Scientist: The target is a cupin domain-containing protein from the Terrabacteria group: MFHVEFFGESVAAEQLDPDGNVATRILRYEAGADSSPMGVQKHDFWEEVYILEGSFVDLTLDQTFSAGEYACRPPGMPHGPWRTDEGVLTFEVRYRSV

The starting binder is a nanobody, numbered sequentially along its chain: QVQLQESGGGLVQAGGSLRLSCAASGRTFRIQAMGWFRQAPGKEREFVAAVSWSDGSTYNADSVKGRFTISRDNAKNTVSLQMNSLKPEDTAVYYCAASNTDYLIPTKVDYWGQGTQVTVSS

This is the structural model for those sequences.
């Protein structure tokens, strides 16, 4: 049984894809974390995010995502920046389809 | 477990250029983002630029857009910051930073370099 506590990625995920094109991660962001200095992001992969605890706000969508909610971003979809006032714990999967 | 080594800082006249480099060594396979922060005297450390390891996307703070270009060399685990059209307000200690997340947010920077001084004279 894998129990992945985030501070860093699962070793198994990196062994399966050393280039980082496929990853499953549990990410914690502390209260006050804010990605605004980096601006809007786009990725060339699919990204799925499940909120396990807390919440974040997508500042472009002006929409809050809270525990129990899910987002799926196709490649090229602009998203963020985001901010979390209370902190957020996410389960995230990324992959490129063939 | 990761060491970051900066180089390329120095003194330059306004309007000039400098190129900073940062080499990562050690257990670098977990790095998802690398980039640069800077800290001027009496100010908080601020984000400058980042590059994503997963898809090569680059991000720049508004204050340096069009003047600074970040690039990476995955084979050497190196990022570089080409700084053009330098202004006195760019004077700061520049820190290389790396994160195991996609975001260079100060609390999520996992590895910091020692810093290199950049001084832009008027």
């Amino acid at each position: 049984m894998f129990h992945v506590e985030f501070f860093g990625e699962s070793v198994a995920a990196e062994q399966l894809d050393p280039d980082g094109n496929v990853a499953t991660r549990i990410l914690r962001y502390e209260a006050g974390a804010d990605s605004s200095p980096m601006g809007v992001q786009k990725h060339d992969f699919w990204e799925e995010v499940y909120i396990l605890e807390g919440s974040f706000v997508d500042l472009t969508l002006d929409q809050t995502f809270s525990a129990g909610e899910y987002a799926c971003r196709p490649p090229g979809m602009p998203h963020g920046p985001w901010r979390t006032d209370e902190g957020v714990l996410t389960f995230e999967v990324r992959y490129r389809s063939v | 477990q990761v060491q970051l080594q900066e180089s390329g800082g120095g003194l330059v006249q306004a309007g000039g250029s400098l190129r900073l480099s940062c080499a990562a060594s050690g257990r670098t396979f977990r790095i998802q983002a690398m980039g640069w922060f800077r800290q001027a005297p009496g100010k908080e450390r601020e984000f400058v630029a980042a590059v994503s390891w997963s898809d090569g996307s680059t991000y720049n703070a508004d204050s340096v857009k069009g003047r600074f270009t970040i690039s990476r060399d995955n084979a050497k685990n190196t990022v570089s910051l080409q700084m053009n059209s330098l202004k006195p307000e760019d004077t700061a200690v520049y820190y290389c930073a790396a994160s195991n997340t996609d975001y260079l947010i100060p609390t999520k920077v996992d590895y910091w370099g020692q810093g290199t001084q950049v001084t832009v004279s008027s």

How does it sit?

Colleague: Every structure and outcome here is computed, not measured. In CDR3, binder Y103 lies among target Y29, S35, M38, Q41 and W82, with I105 alongside, while binder D102 forms salt bridges to target R25 and R94. CDR1 meets target E14, CDR2 reaches target D44 and R96, and framework F47 rests against target P37 and M38.

Scientist: Do S54Y and D102W together loosen the predicted hold?

Colleague: Yes, greatly, and no reliable pose emerges. In the parent, our best design so far, S54's backbone hydrogen-bonds to target R96. Tryptophan cannot make D102's salt bridges, but either replacement could be responsible.

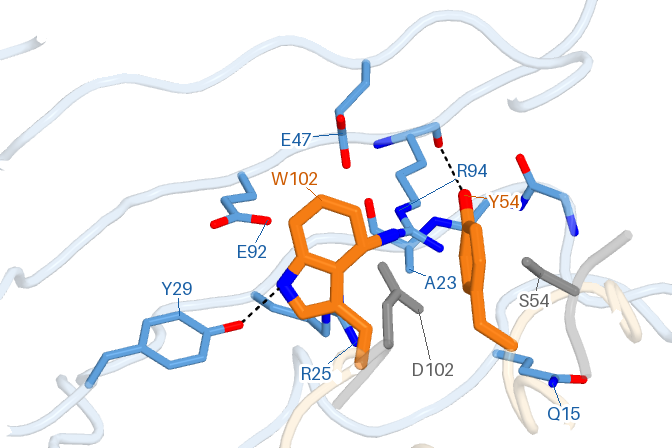
S54Y and D102W near target R25, E47 and R94, with old side chains gray, new ones orange and target residues blue. Throughout, dashed lines are the polar contacts of just the one model drawn; only those that persist from model to model count as bonds in the text.

Scientist: Is K108Y expected to enhance or reduce affinity?

Colleague: Neither, so the parent stays. This CDR3 lysine touches target Y29 and hydrogen-bonds to the R28 backbone. Tyrosine bonds to the target's E30 backbone instead and adds packing, but binder Y103 loses contacts, perhaps cancelling the gain.

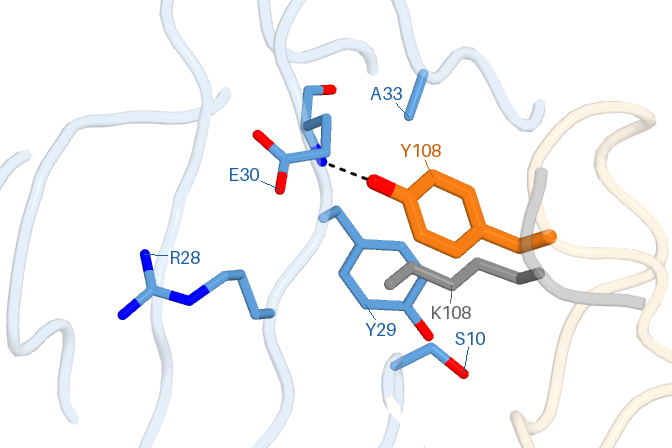
K108Y beside target R28, Y29 and E30.

Scientist: True or false: with Y103P and D110Y, predicted binding falls below the parent's.

Colleague: True, far below, with no dependable pose. Binder D110 has no steady contact, whereas Y103 packs widely and hydrogen-bonds to target Q41 and W82. Proline lacks its ring and hydroxyl, making that replacement the likelier cause.

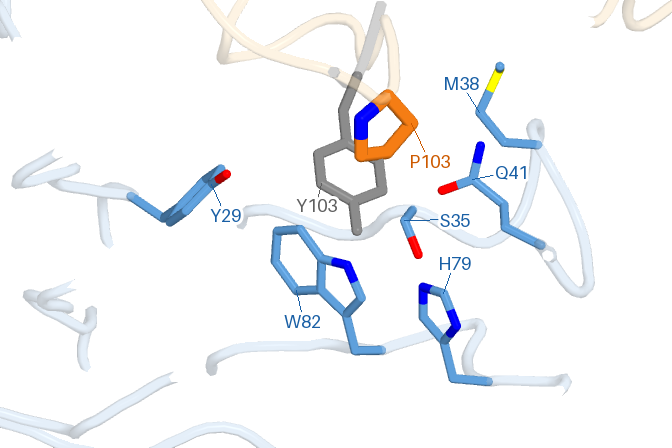
Y103P among target Y29, M38, Q41 and W82.

Scientist: Does pairing Y59W with D102W weaken the modelled grip?

Colleague: Yes, severely; the binder cannot be placed with confidence. Y59, in CDR2, normally lies against target M38 and Q41. Both mutants carrying D102W fare badly, which suggests the acid matters, though neither isolates it.

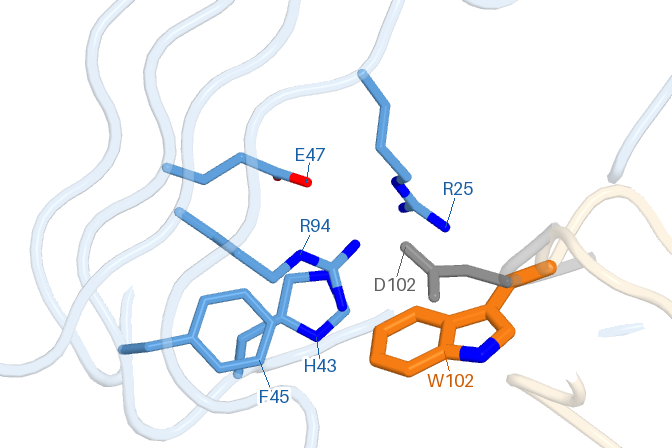
D102W laid onto the parent's pose, near target R25, E47 and R94.

Scientist: Should Y59W with Y103P raise or lower predicted affinity?

Colleague: Lower it sharply, again without a trustworthy pose. Both tyrosines contact target M38 and Q41, so this mutant may disturb one patch from two sides.

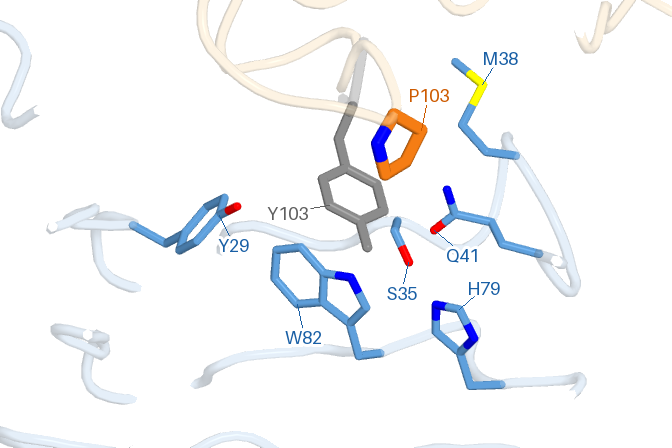
Y103P with target S35, M38, Q41 and W82.

Scientist: True or false: D102P plus Y103E is predicted to bind less well.

Colleague: True, much less well, and the pose is uncertain. Proline removes the charge facing target R25 and R94, while glutamate puts a charge where an aromatic ring was packed. Either could be costly.

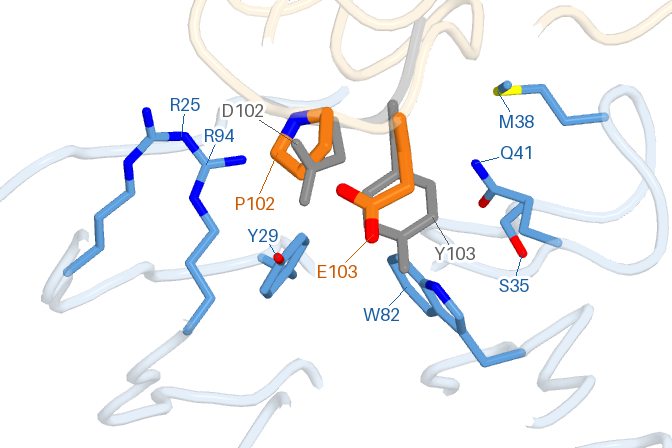
D102P and Y103E near target R25, R94, Y29 and W82.

Scientist: Does K108Q reduce the computed hold?

Colleague: No, it becomes firmer, and this mutant is the new parent. Glutamine keeps the contacts with target Y29 and the R28 backbone and adds a hydrogen bond to the E30 backbone. Its amide can both donate and accept, which probably suits that exposed backbone. Binder Y59 also gains a hydrogen bond to target Q41.

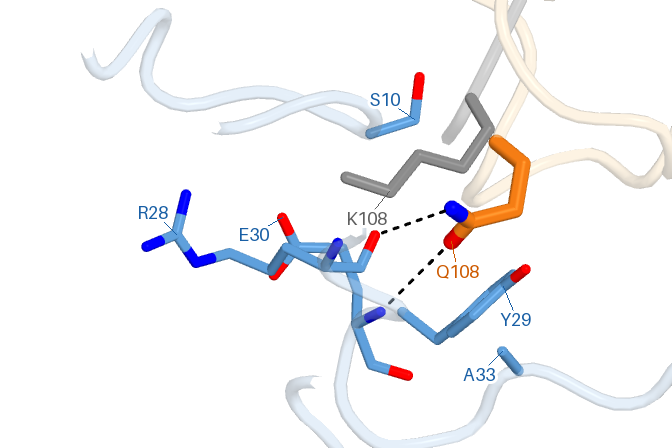
K108Q beside target R28, Y29 and E30.

Scientist: Which way is S57D expected to move affinity?

Colleague: Neither way, so it is dropped. Serine and aspartate both merely graze target K42, and no salt bridge forms at this edge of CDR2.

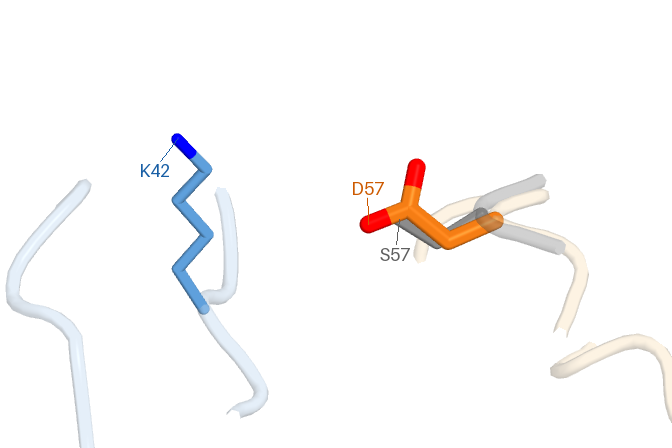
S57D near target K42.

Scientist: True or false: D102S with L104S lowers predicted binding.

Colleague: True, drastically, leaving no credible pose. In this parent, D102 pairs with target R94, while L104 only brushes target M38. The lost charge is the natural suspect, although leucine might help shape the loop.

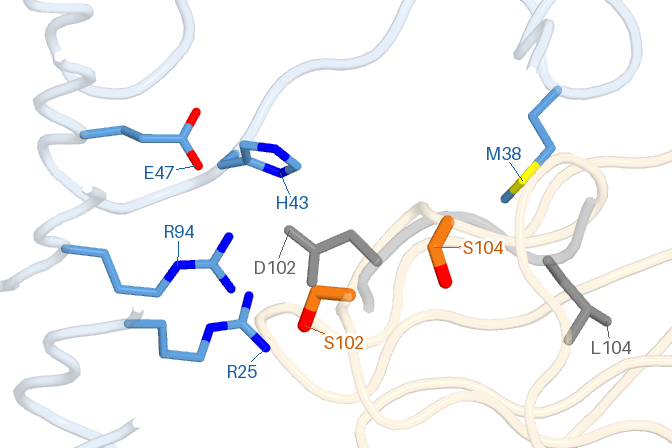
D102S and L104S laid onto the parent's pose, near target R25, M38 and R94.

Scientist: Does S54M loosen the modelled hold?

Colleague: No, it is about the same, and the parent stands. Methionine preserves the backbone bond to target R96 and reaches target N21, F45 and R94, but binder T107 leaves target A33. The added packing brings no evident benefit.

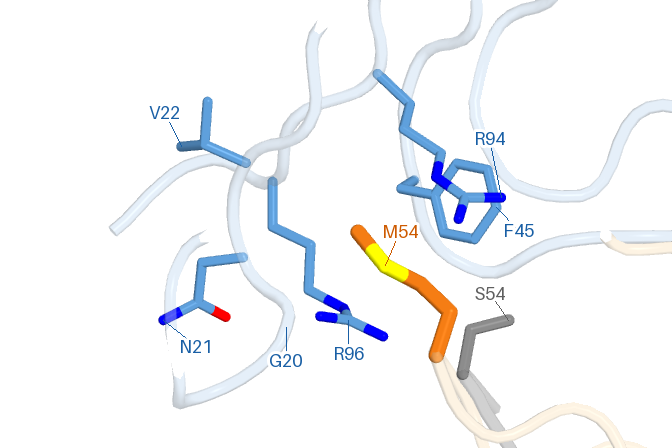
S54M near target N21, F45, R94 and R96.

Scientist: Are F29W and Y103M together expected to enhance or reduce affinity?

Colleague: Reduce it greatly, with no settled pose. Binder F29, in CDR1, has no steady contact in this parent. Methionine at 103 is hydrophobic but lacks tyrosine's flat ring and its hydrogen bond to target W82. That may explain the loss, though tryptophan could contribute.

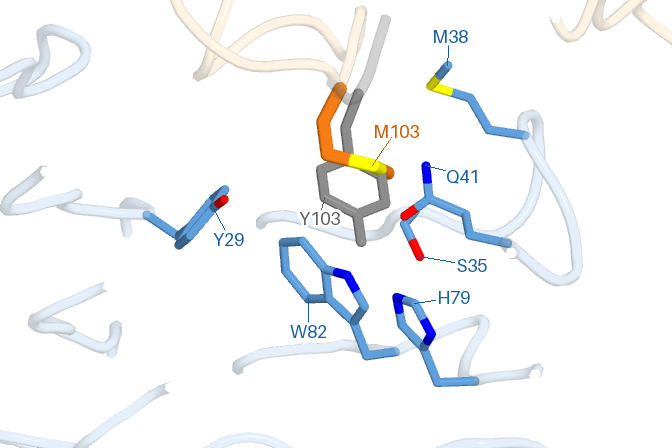
Y103M among target Y29, M38, Q41 and W82.

Scientist: True or false: T107N with Q108K is predicted to bind less well than the parent.

Colleague: True, by a wide margin. Threonine sits against target A33, which asparagine only skims, and restoring lysine forfeits the bond to the target's E30 backbone. The reversal gives up an earlier gain, and T107N may add to the cost.

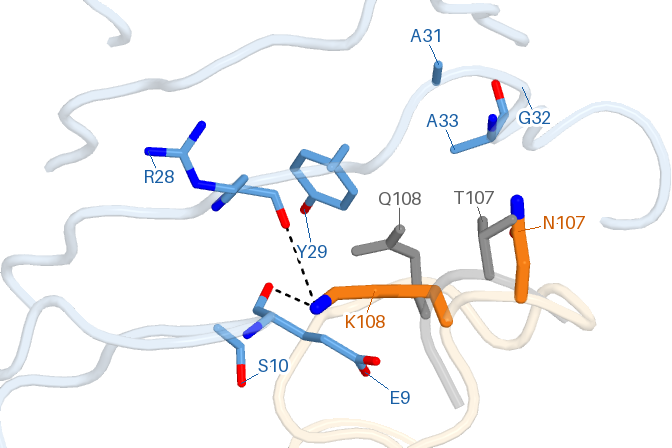
T107N and Q108K near target R28, Y29 and A33.

Scientist: Do D55S and S57E weaken the predicted hold?

Colleague: No, it hardly changes, and neither is kept. Serine removes an acid close to target D44, but glutamate finds no steady partner and binder S54 loses its bond to target R96. These effects may offset each other.

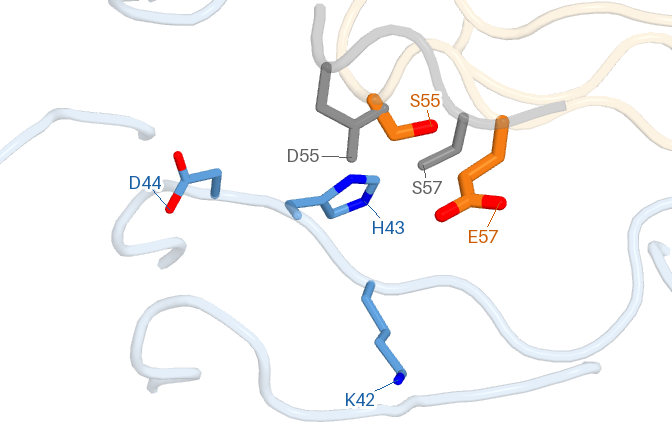
D55S and S57E near target K42, H43 and D44.

Scientist: Is I105Y expected to raise or lower affinity?

Colleague: Lower it steeply, and no convincing pose remains. Isoleucine fits against the target's A33, D34 and S35 loop. This replacement comes alone, so the loss is its own; the longer, rigid ring presumably lacks room.

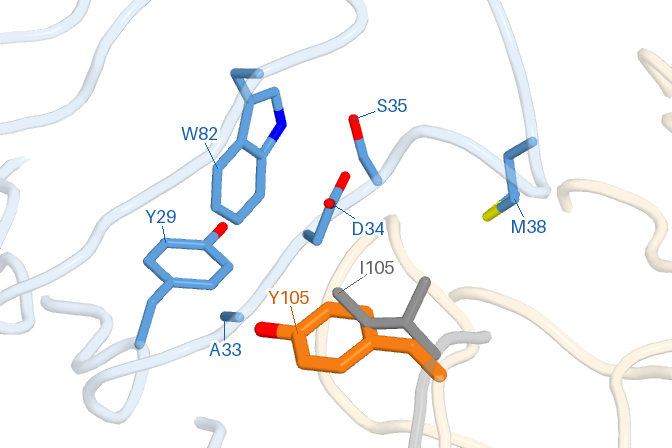
I105Y beside target A33, D34, S35 and W82.

Scientist: True or false: Y103D reduces predicted binding.

Colleague: True, plainly. Aspartate hydrogen-bonds to target Y29 and W82 but gives up the packing against S35, M38 and Q41. Polar contacts apparently cannot stand in for the ring.

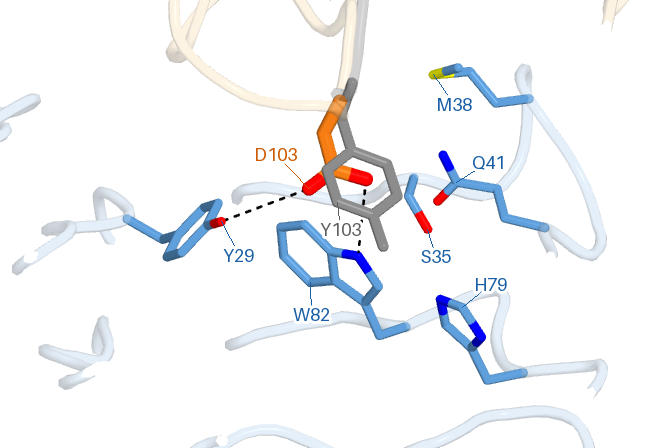
Y103D among target Y29, M38, Q41 and W82.

Scientist: Do Q32E and N100Y reduce the modelled hold?

Colleague: No, it becomes far firmer, and this mutant becomes the parent. Both original residues make only glancing contact. E32, in CDR1, now forms a salt bridge with target R94, which binder D102 relinquishes. Y100, in CDR3, lies against the hydrophobic target F2 and V4, and its backbone bonds to target R25. Binder F29 and R30 also gain contacts. Both replacements look well matched, but their shares cannot be separated.

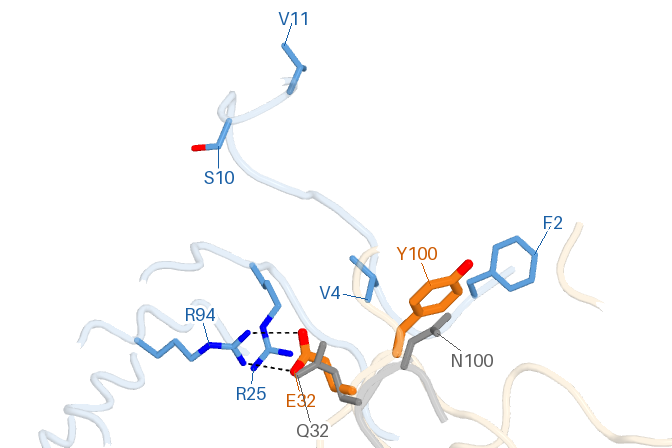
Q32E and N100Y near target F2, V4, R25 and R94.

Scientist: Is F29A expected to enhance or reduce affinity?

Colleague: Reduce it, so phenylalanine stays. Its ring now rests on target A13 and E14, where alanine makes no steady contact. Binder R30 also loses target V22 and A23, suggesting that the ring helps position CDR1.

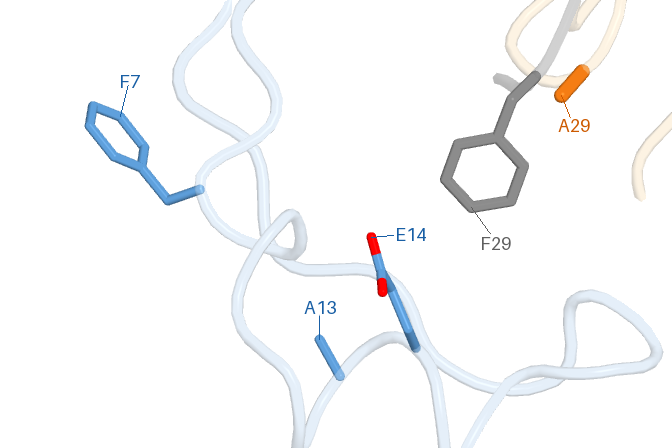
F29A near target F7, A13 and E14.

Scientist: Which design is best overall?

Colleague: The one carrying Q32E, N100Y and K108Q, predicted to bind far better than the start, with a confidently modelled interface: QVQLQESGGGLVQAGGSLRLSCAASGRTFRIEAMGWFRQAPGKEREFVAAVSWSDGSTYNADSVKGRFTISRDNAKNTVSLQMNSLKPEDTAVYYCAASYTDYLIPTQVDYWGQGTQVTVSS

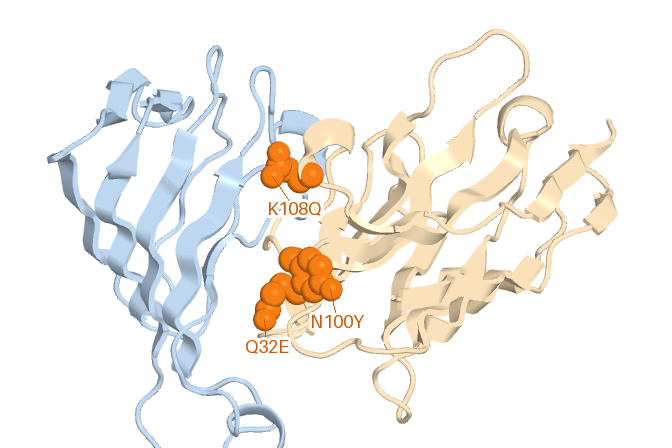
The final complex, with the target pale blue, the binder pale orange and side chains that differ from the start as orange spheres.

Scientist: So what does this target want from a binder?

Colleague: The predictions favor tyrosine at binder 103, filling the patch around target Y29, M38 and W82, and a compact hydrophobic isoleucine at 105. They favor acids at 32 and 102 facing target R94 and R25, and an aromatic at 100 over target F2 and V4, though none of those is tested alone. Glutamine at 108 suits the target's R28 and E30 backbone, and phenylalanine at 29 suits target A13 and E14.

Binder positions 54, 55 and 57 accept some replacements without predicted gain. The predictions argue against losing the ring at 103 or 29, putting tyrosine at 105 or returning to lysine at 108, and, less directly, against removing the acid at 102.